The target is Class II hydrophobin 1 from Sodiomyces alkalinus, one of a family of small fungal proteins that assemble at water-air boundaries. Its site consists mostly of loops, rich in aliphatic side chains with polar groups among them.

Target sequence: TYIACPISLYGNAQCCATDILGLANLDCESPTDVPRDAGHFQRTCADVGKRARCCAIPVLGQALLCIQPAGAN

Starting minibinder, 92 residues: SLWEEFKRLAKEYKNMPQIFATAVMSRISDEVYNEIGPKDEGVYDELFELHEEYMKIFPKISPEEFEDVFDEMMDKAYEILKKYGLDHILLN

At the start, binder helix 2 lays T22 and A23 against target L23, A24, A63 and L65, while its S26, D30 and N34 make polar contacts. Helix 3 covers target I7, L9, A56 and L65. All structures and changes in binding described here come from computation, and none has been checked by experiment. Each candidate is made from the parent, meaning the best design so far.

Q: What does M25Y/Y33T/N34L do in helix 2?

A: It is predicted to weaken binding greatly, so the parent stays. In the parent, binder M25 grazes target L65, Y33 rests on target I7 and Q68, and N34 hydrogen-bonds to that glutamine. The candidate cannot be placed reliably on the target. Losing the ring and the amide is a plausible cause, but no substitution is isolated.

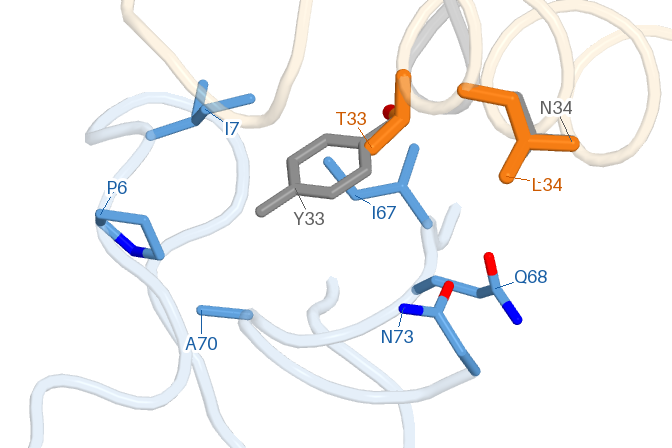
Y33T/N34L is shown near target I7, I67 and Q68, with old side chains gray, new ones orange and target residues blue. Each close-up shows one of several predicted models, with close polar atoms joined by dashes; the text follows the consensus of the predictions, so the two can differ.

Q: How does Y13V/A23M/F48E/H51W fare?

A: This candidate is predicted to destabilize the complex and is dropped. Binder V13 hardly reaches target L21, M23 loses target A24, and E48 loses target A56, although W51 still meets target L65. The hydrogen bond from binder S26 to target N25 also goes. Placing a carboxylate against target L9 and L65 is probably costly.

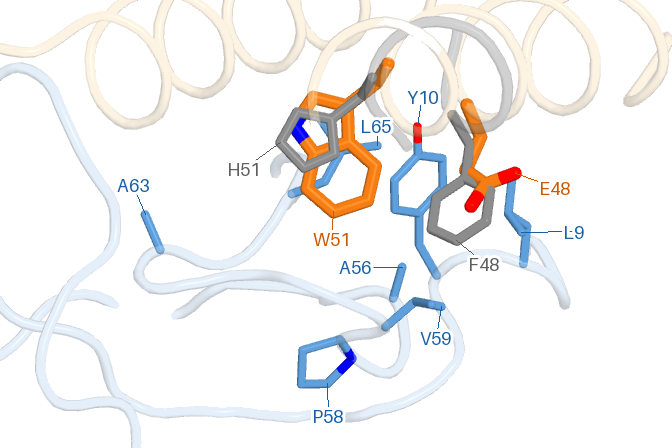
F48E/H51W is shown with target L9, Y10, A56 and L65.

Q: What follows from N34F/K56Q?

A: The prediction is that it probably weakens binding, and the parent is kept. Phenylalanine at binder position 34 cannot make the side-chain hydrogen bond to target Q68, and only brushes that residue and N73. Binder Q56, in helix 3, just reaches target L60. New packing elsewhere, on target L21 and I67, apparently does not compensate.

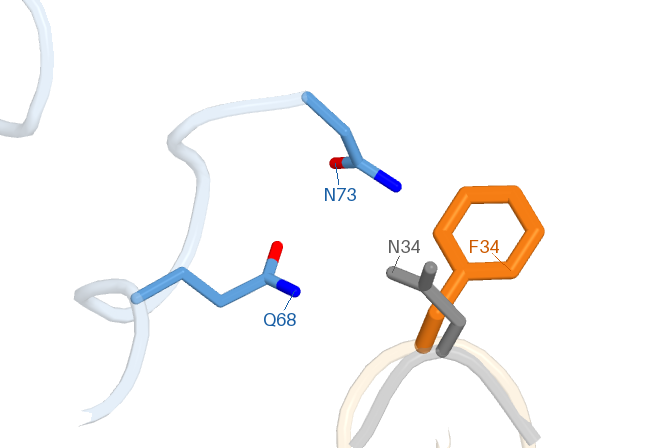
N34F appears beside target Q68 and N73.

Q: How does the complex respond to S26M/D30W?

A: The pair is predicted to destabilize it severely and is discarded. In the parent's helix 2, S26 hydrogen-bonds to target N25 and the C66 backbone, while D30 forms a salt bridge with target R53 and hydrogen-bonds with Q68. No dependable arrangement emerges for the candidate, plausibly because bulky, largely nonpolar side chains cannot satisfy these partners.

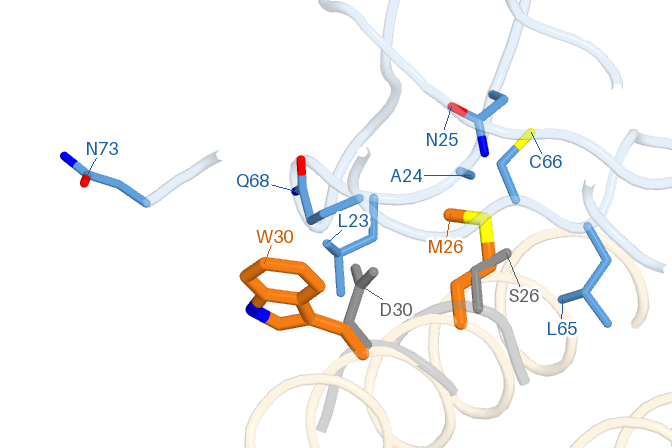
S26M/D30W is shown among target N25, L65, C66 and Q68.

Q: What is the effect of S29L/Y54I?

A: It is predicted to strengthen binding, and the candidate becomes the parent. Binder S29 in helix 2 only skims target Y10 and I67, whereas leucine nestles against both and L65. The backbone of binder Y44 gains a hydrogen bond to target Y10, and binder F48 trades target L65 for Y10, though binder E41 loses some contacts. Position 54 makes no lasting contact either way, so nonpolar filling at 29 is the likelier explanation, without being isolated.

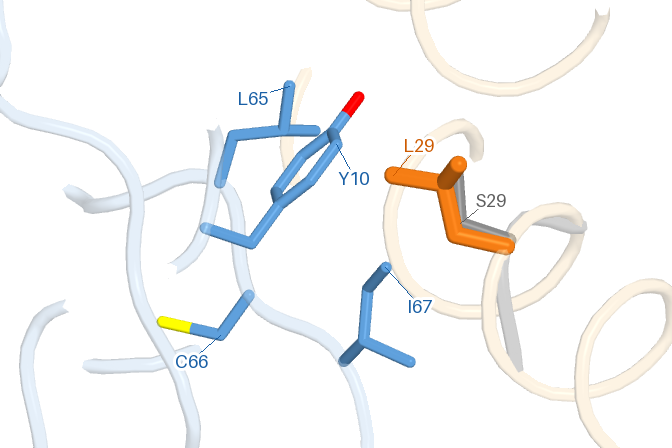
S29L is drawn with target Y10, L65, C66 and I67.

Q: What happens with M16E/L29G/P59A/H88F?

A: Predicted binding is essentially unchanged, so the parent stands. Binder G29 keeps only a faint contact with target I67, E16 grazes target I20, and positions 59 and 88 stay off the interface. Gains elsewhere, including binder F20 against target I20, may offset the lost packing. Leucine at 29 is therefore dispensable in this combination.

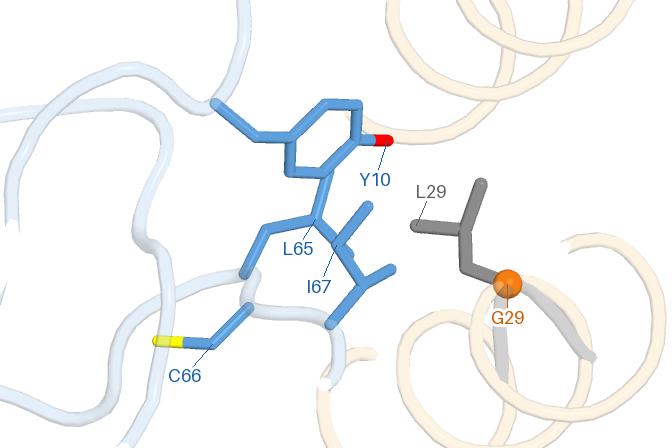
L29G is seen next to target Y10, L65 and I67.

Q: How does I19K/L29N/N34K/L91N compare with the parent?

A: These substitutions are predicted to weaken binding and are not kept. Binder N29 hydrogen-bonds to target Y10 and the C66 backbone but gives up L65, and binder K34 loses the hydrogen bond to target Q68. Binder K19 meets target L26, while position 91 remains out of contact. The new polar bonds may not repay the cost of shedding water.

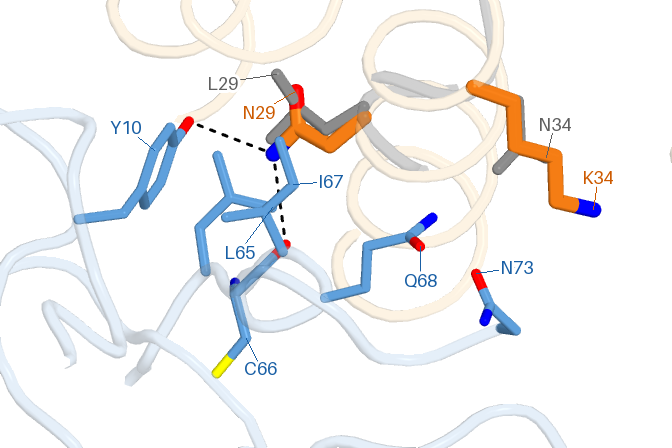
L29N/N34K is shown with target Y10, C66, I67 and Q68.

Q: What does E5M/E12K/M16E do?

A: It is predicted to stabilize the complex, and all three substitutions carry forward. These binder positions lie in helix 1 and the following loop, with no persistent target contact before or after. The contacts do not explain the gain.

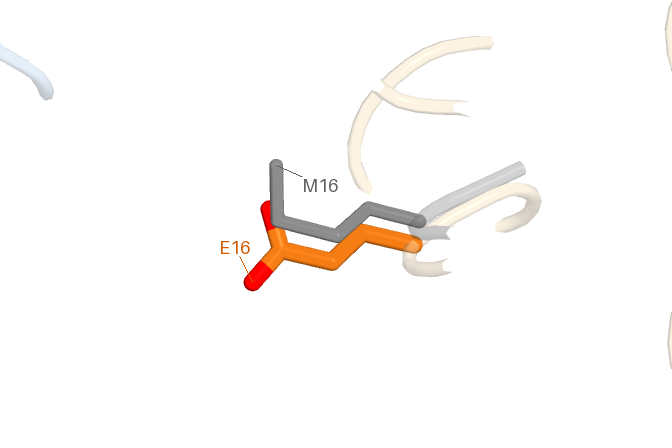
M16E is shown with no target residue near enough to draw.

Q: What comes of W3R/N15H/K39E/L47I?

A: A slight strengthening of binding is predicted, making this the new parent. Binder position 47 in helix 3 lightly touches target Y10 as either residue, and the other three stay off the target. Binder E41 now hydrogen-bonds to the side chain and backbone of target S8, and binder Y44 settles against target Y10, so the benefit may be indirect.

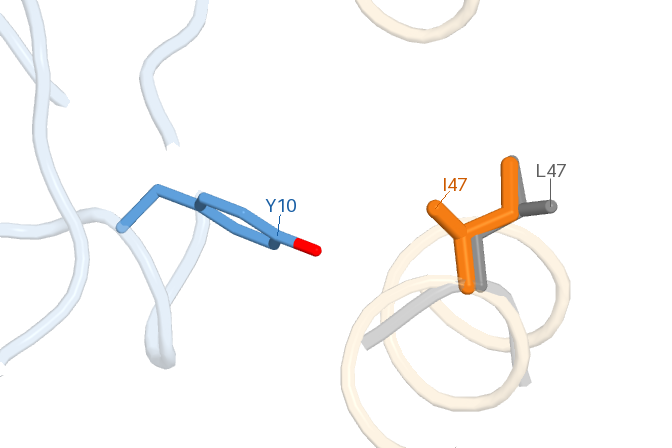
L47I appears alongside target Y10.

Q: How does E4M/A77V fare?

A: The pair is predicted to stabilize the complex slightly and joins the parent. Neither binder position, in helices 1 and 4 respectively, engages the target with its old or new side chain, leaving the small gain unexplained.

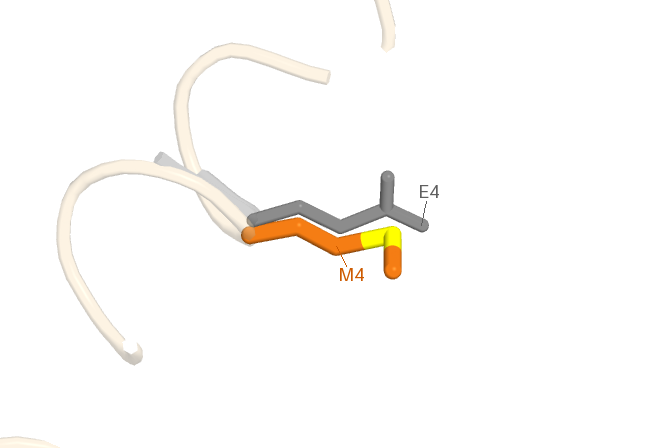
E4M is pictured without target residues, none being close enough.

Q: What is the effect of L29Y/Y44F/F48L?

A: It is predicted to weaken binding sharply, and the parent is retained. All three binder positions contact target Y10 in the parent, with Y44 also against target I7 and I67, and F48 against target L9 and A56. The candidate has no trustworthy bound model. Tyrosine may crowd position 29, while leucine may leave the space at 48 underfilled.

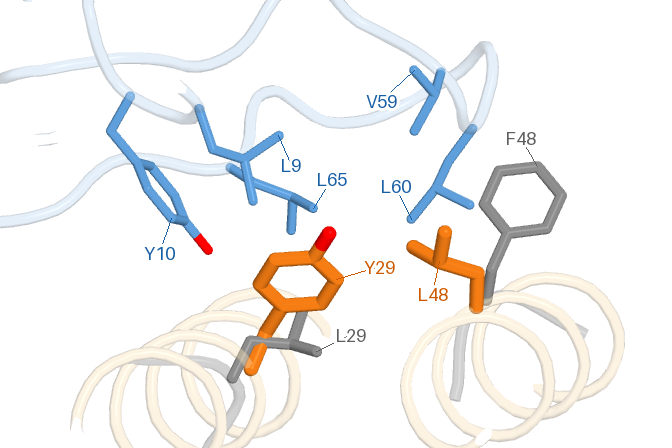
F48L and L29Y are shown near target L9, Y10, V59, L60 and L65, with the old binder laid onto the new pose.

Q: What follows from D68K/Y78F?

A: The complex is predicted to be about as stable as before, and the pair is not adopted. Both positions lie in binder helix 4, outside the interface. Elsewhere the binder gains contacts with target I57, L64 and N73 and loses packing on target A63, to no evident net effect.

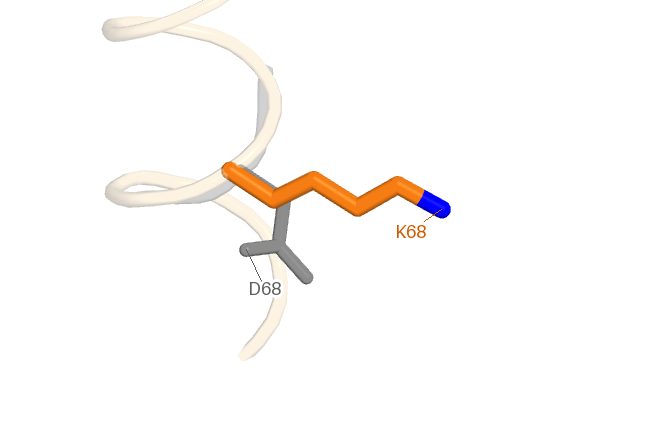
D68K is shown with no target residue in drawing range.

Q: What does L29Y/F48L do?

A: It is predicted to destabilize the complex greatly and is set aside. The parent's packing around target Y10 again gives way to an uncertain placement. Because binder Y44 is intact here, Y44F is not needed for the earlier loss, although the effects at 29 and 48 remain entangled.

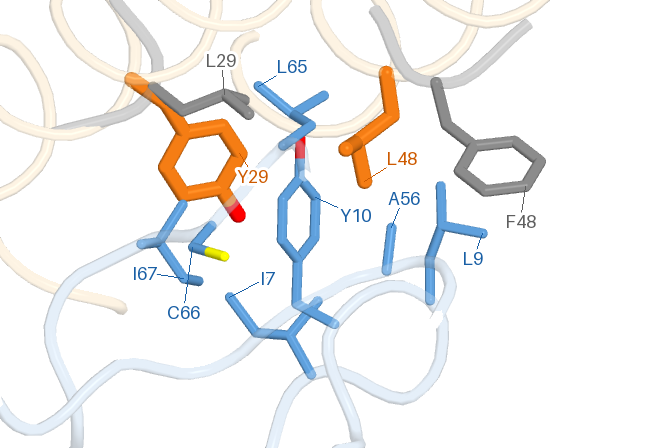
F48L and L29Y are drawn among target L9, Y10, A56, L65 and I67.

Q: What happens with A23T/S26A/L29V/F48Y?

A: Binding is predicted to weaken drastically, so the parent holds. No bound arrangement is reliable enough to show new contacts. Binder A26 lacks the hydroxyl that serves target N25 and C66, T23 and V29 bring beta-branching into a helix, and Y48 adds a hydroxyl near target L9 and A56. Any of these could contribute.

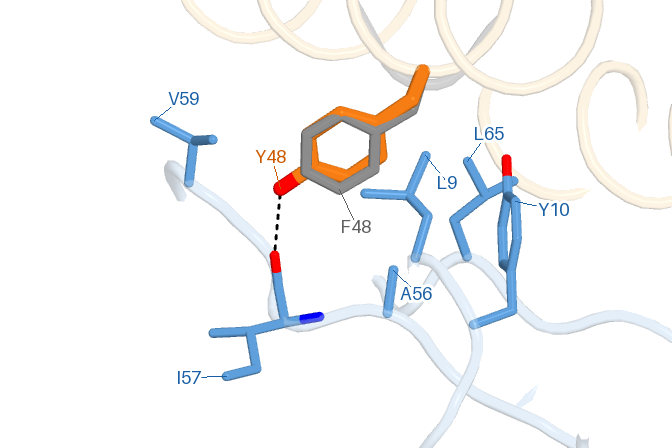
F48Y is shown beside target L9, Y10, A56 and I57.

Q: How does M25L/L29E/Y44F compare with the parent?

A: This candidate is predicted to weaken binding and is not carried forward. Binder E29 hydrogen-bonds to target Y10 but loses L65, much as asparagine does. Binder F44 keeps its backbone bond to target Y10 but no longer packs there, and binder F48 loses its own backbone bond to that tyrosine. Binder position 25 still only grazes target L65. A charge in largely nonpolar surroundings is a likely cost.

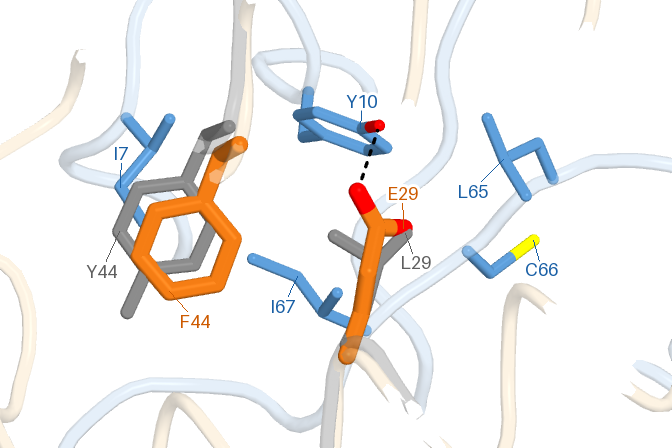
L29E/Y44F appears with target I7, Y10, L65 and I67.

The best design overall carries W3R/E4M/E5M/E12K/N15H/M16E/S29L/K39E/L47I/Y54I/A77V and is predicted to bind far more strongly than the start.

Final sequence: SLRMMFKRLAKKYKHEPQIFATAVMSRILDEVYNEIGPEDEGVYDEIFELHEEIMKIFPKISPEEFEDVFDEMMDKVYEILKKYGLDHILLN

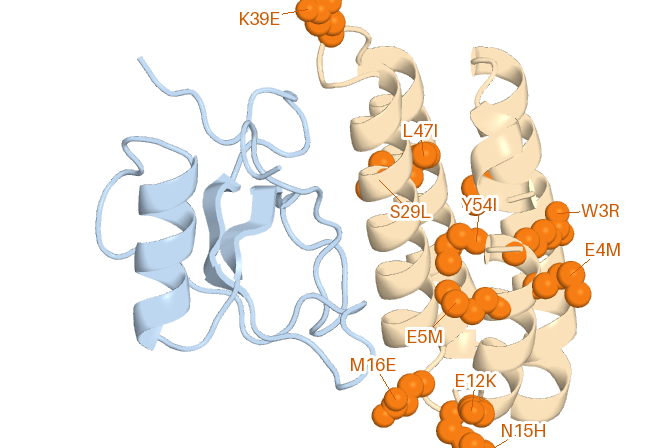
The whole final complex is shown with the target pale blue, the binder pale orange and side chains that differ from the start as orange spheres.

Against this target, the predictions favor an interface carried by binder helices 2 and 3, with nonpolar packing around well-matched polar groups. The packing comes from a small A23 against target L23 and A24, L29 among target Y10, L65 and I67, aromatic Y33 and Y44 over target I7 and I67, and F48 against target L9, Y10 and A56. The favored polar pairings are binder S26 with target N25 and C66, D30 with target R53 and Q68, N34 with target Q68, and E41 with target S8.

The predictions disfavor combinations that replace binder S26, D30, N34 or F48, or that put asparagine, glutamate, tyrosine or valine at 29, although glycine there is tolerated in one candidate. Since substitutions always come in groups, these preferences are inferences. Changes away from the interface can also improve predicted binding, and those that do so here leave the central side chains in place.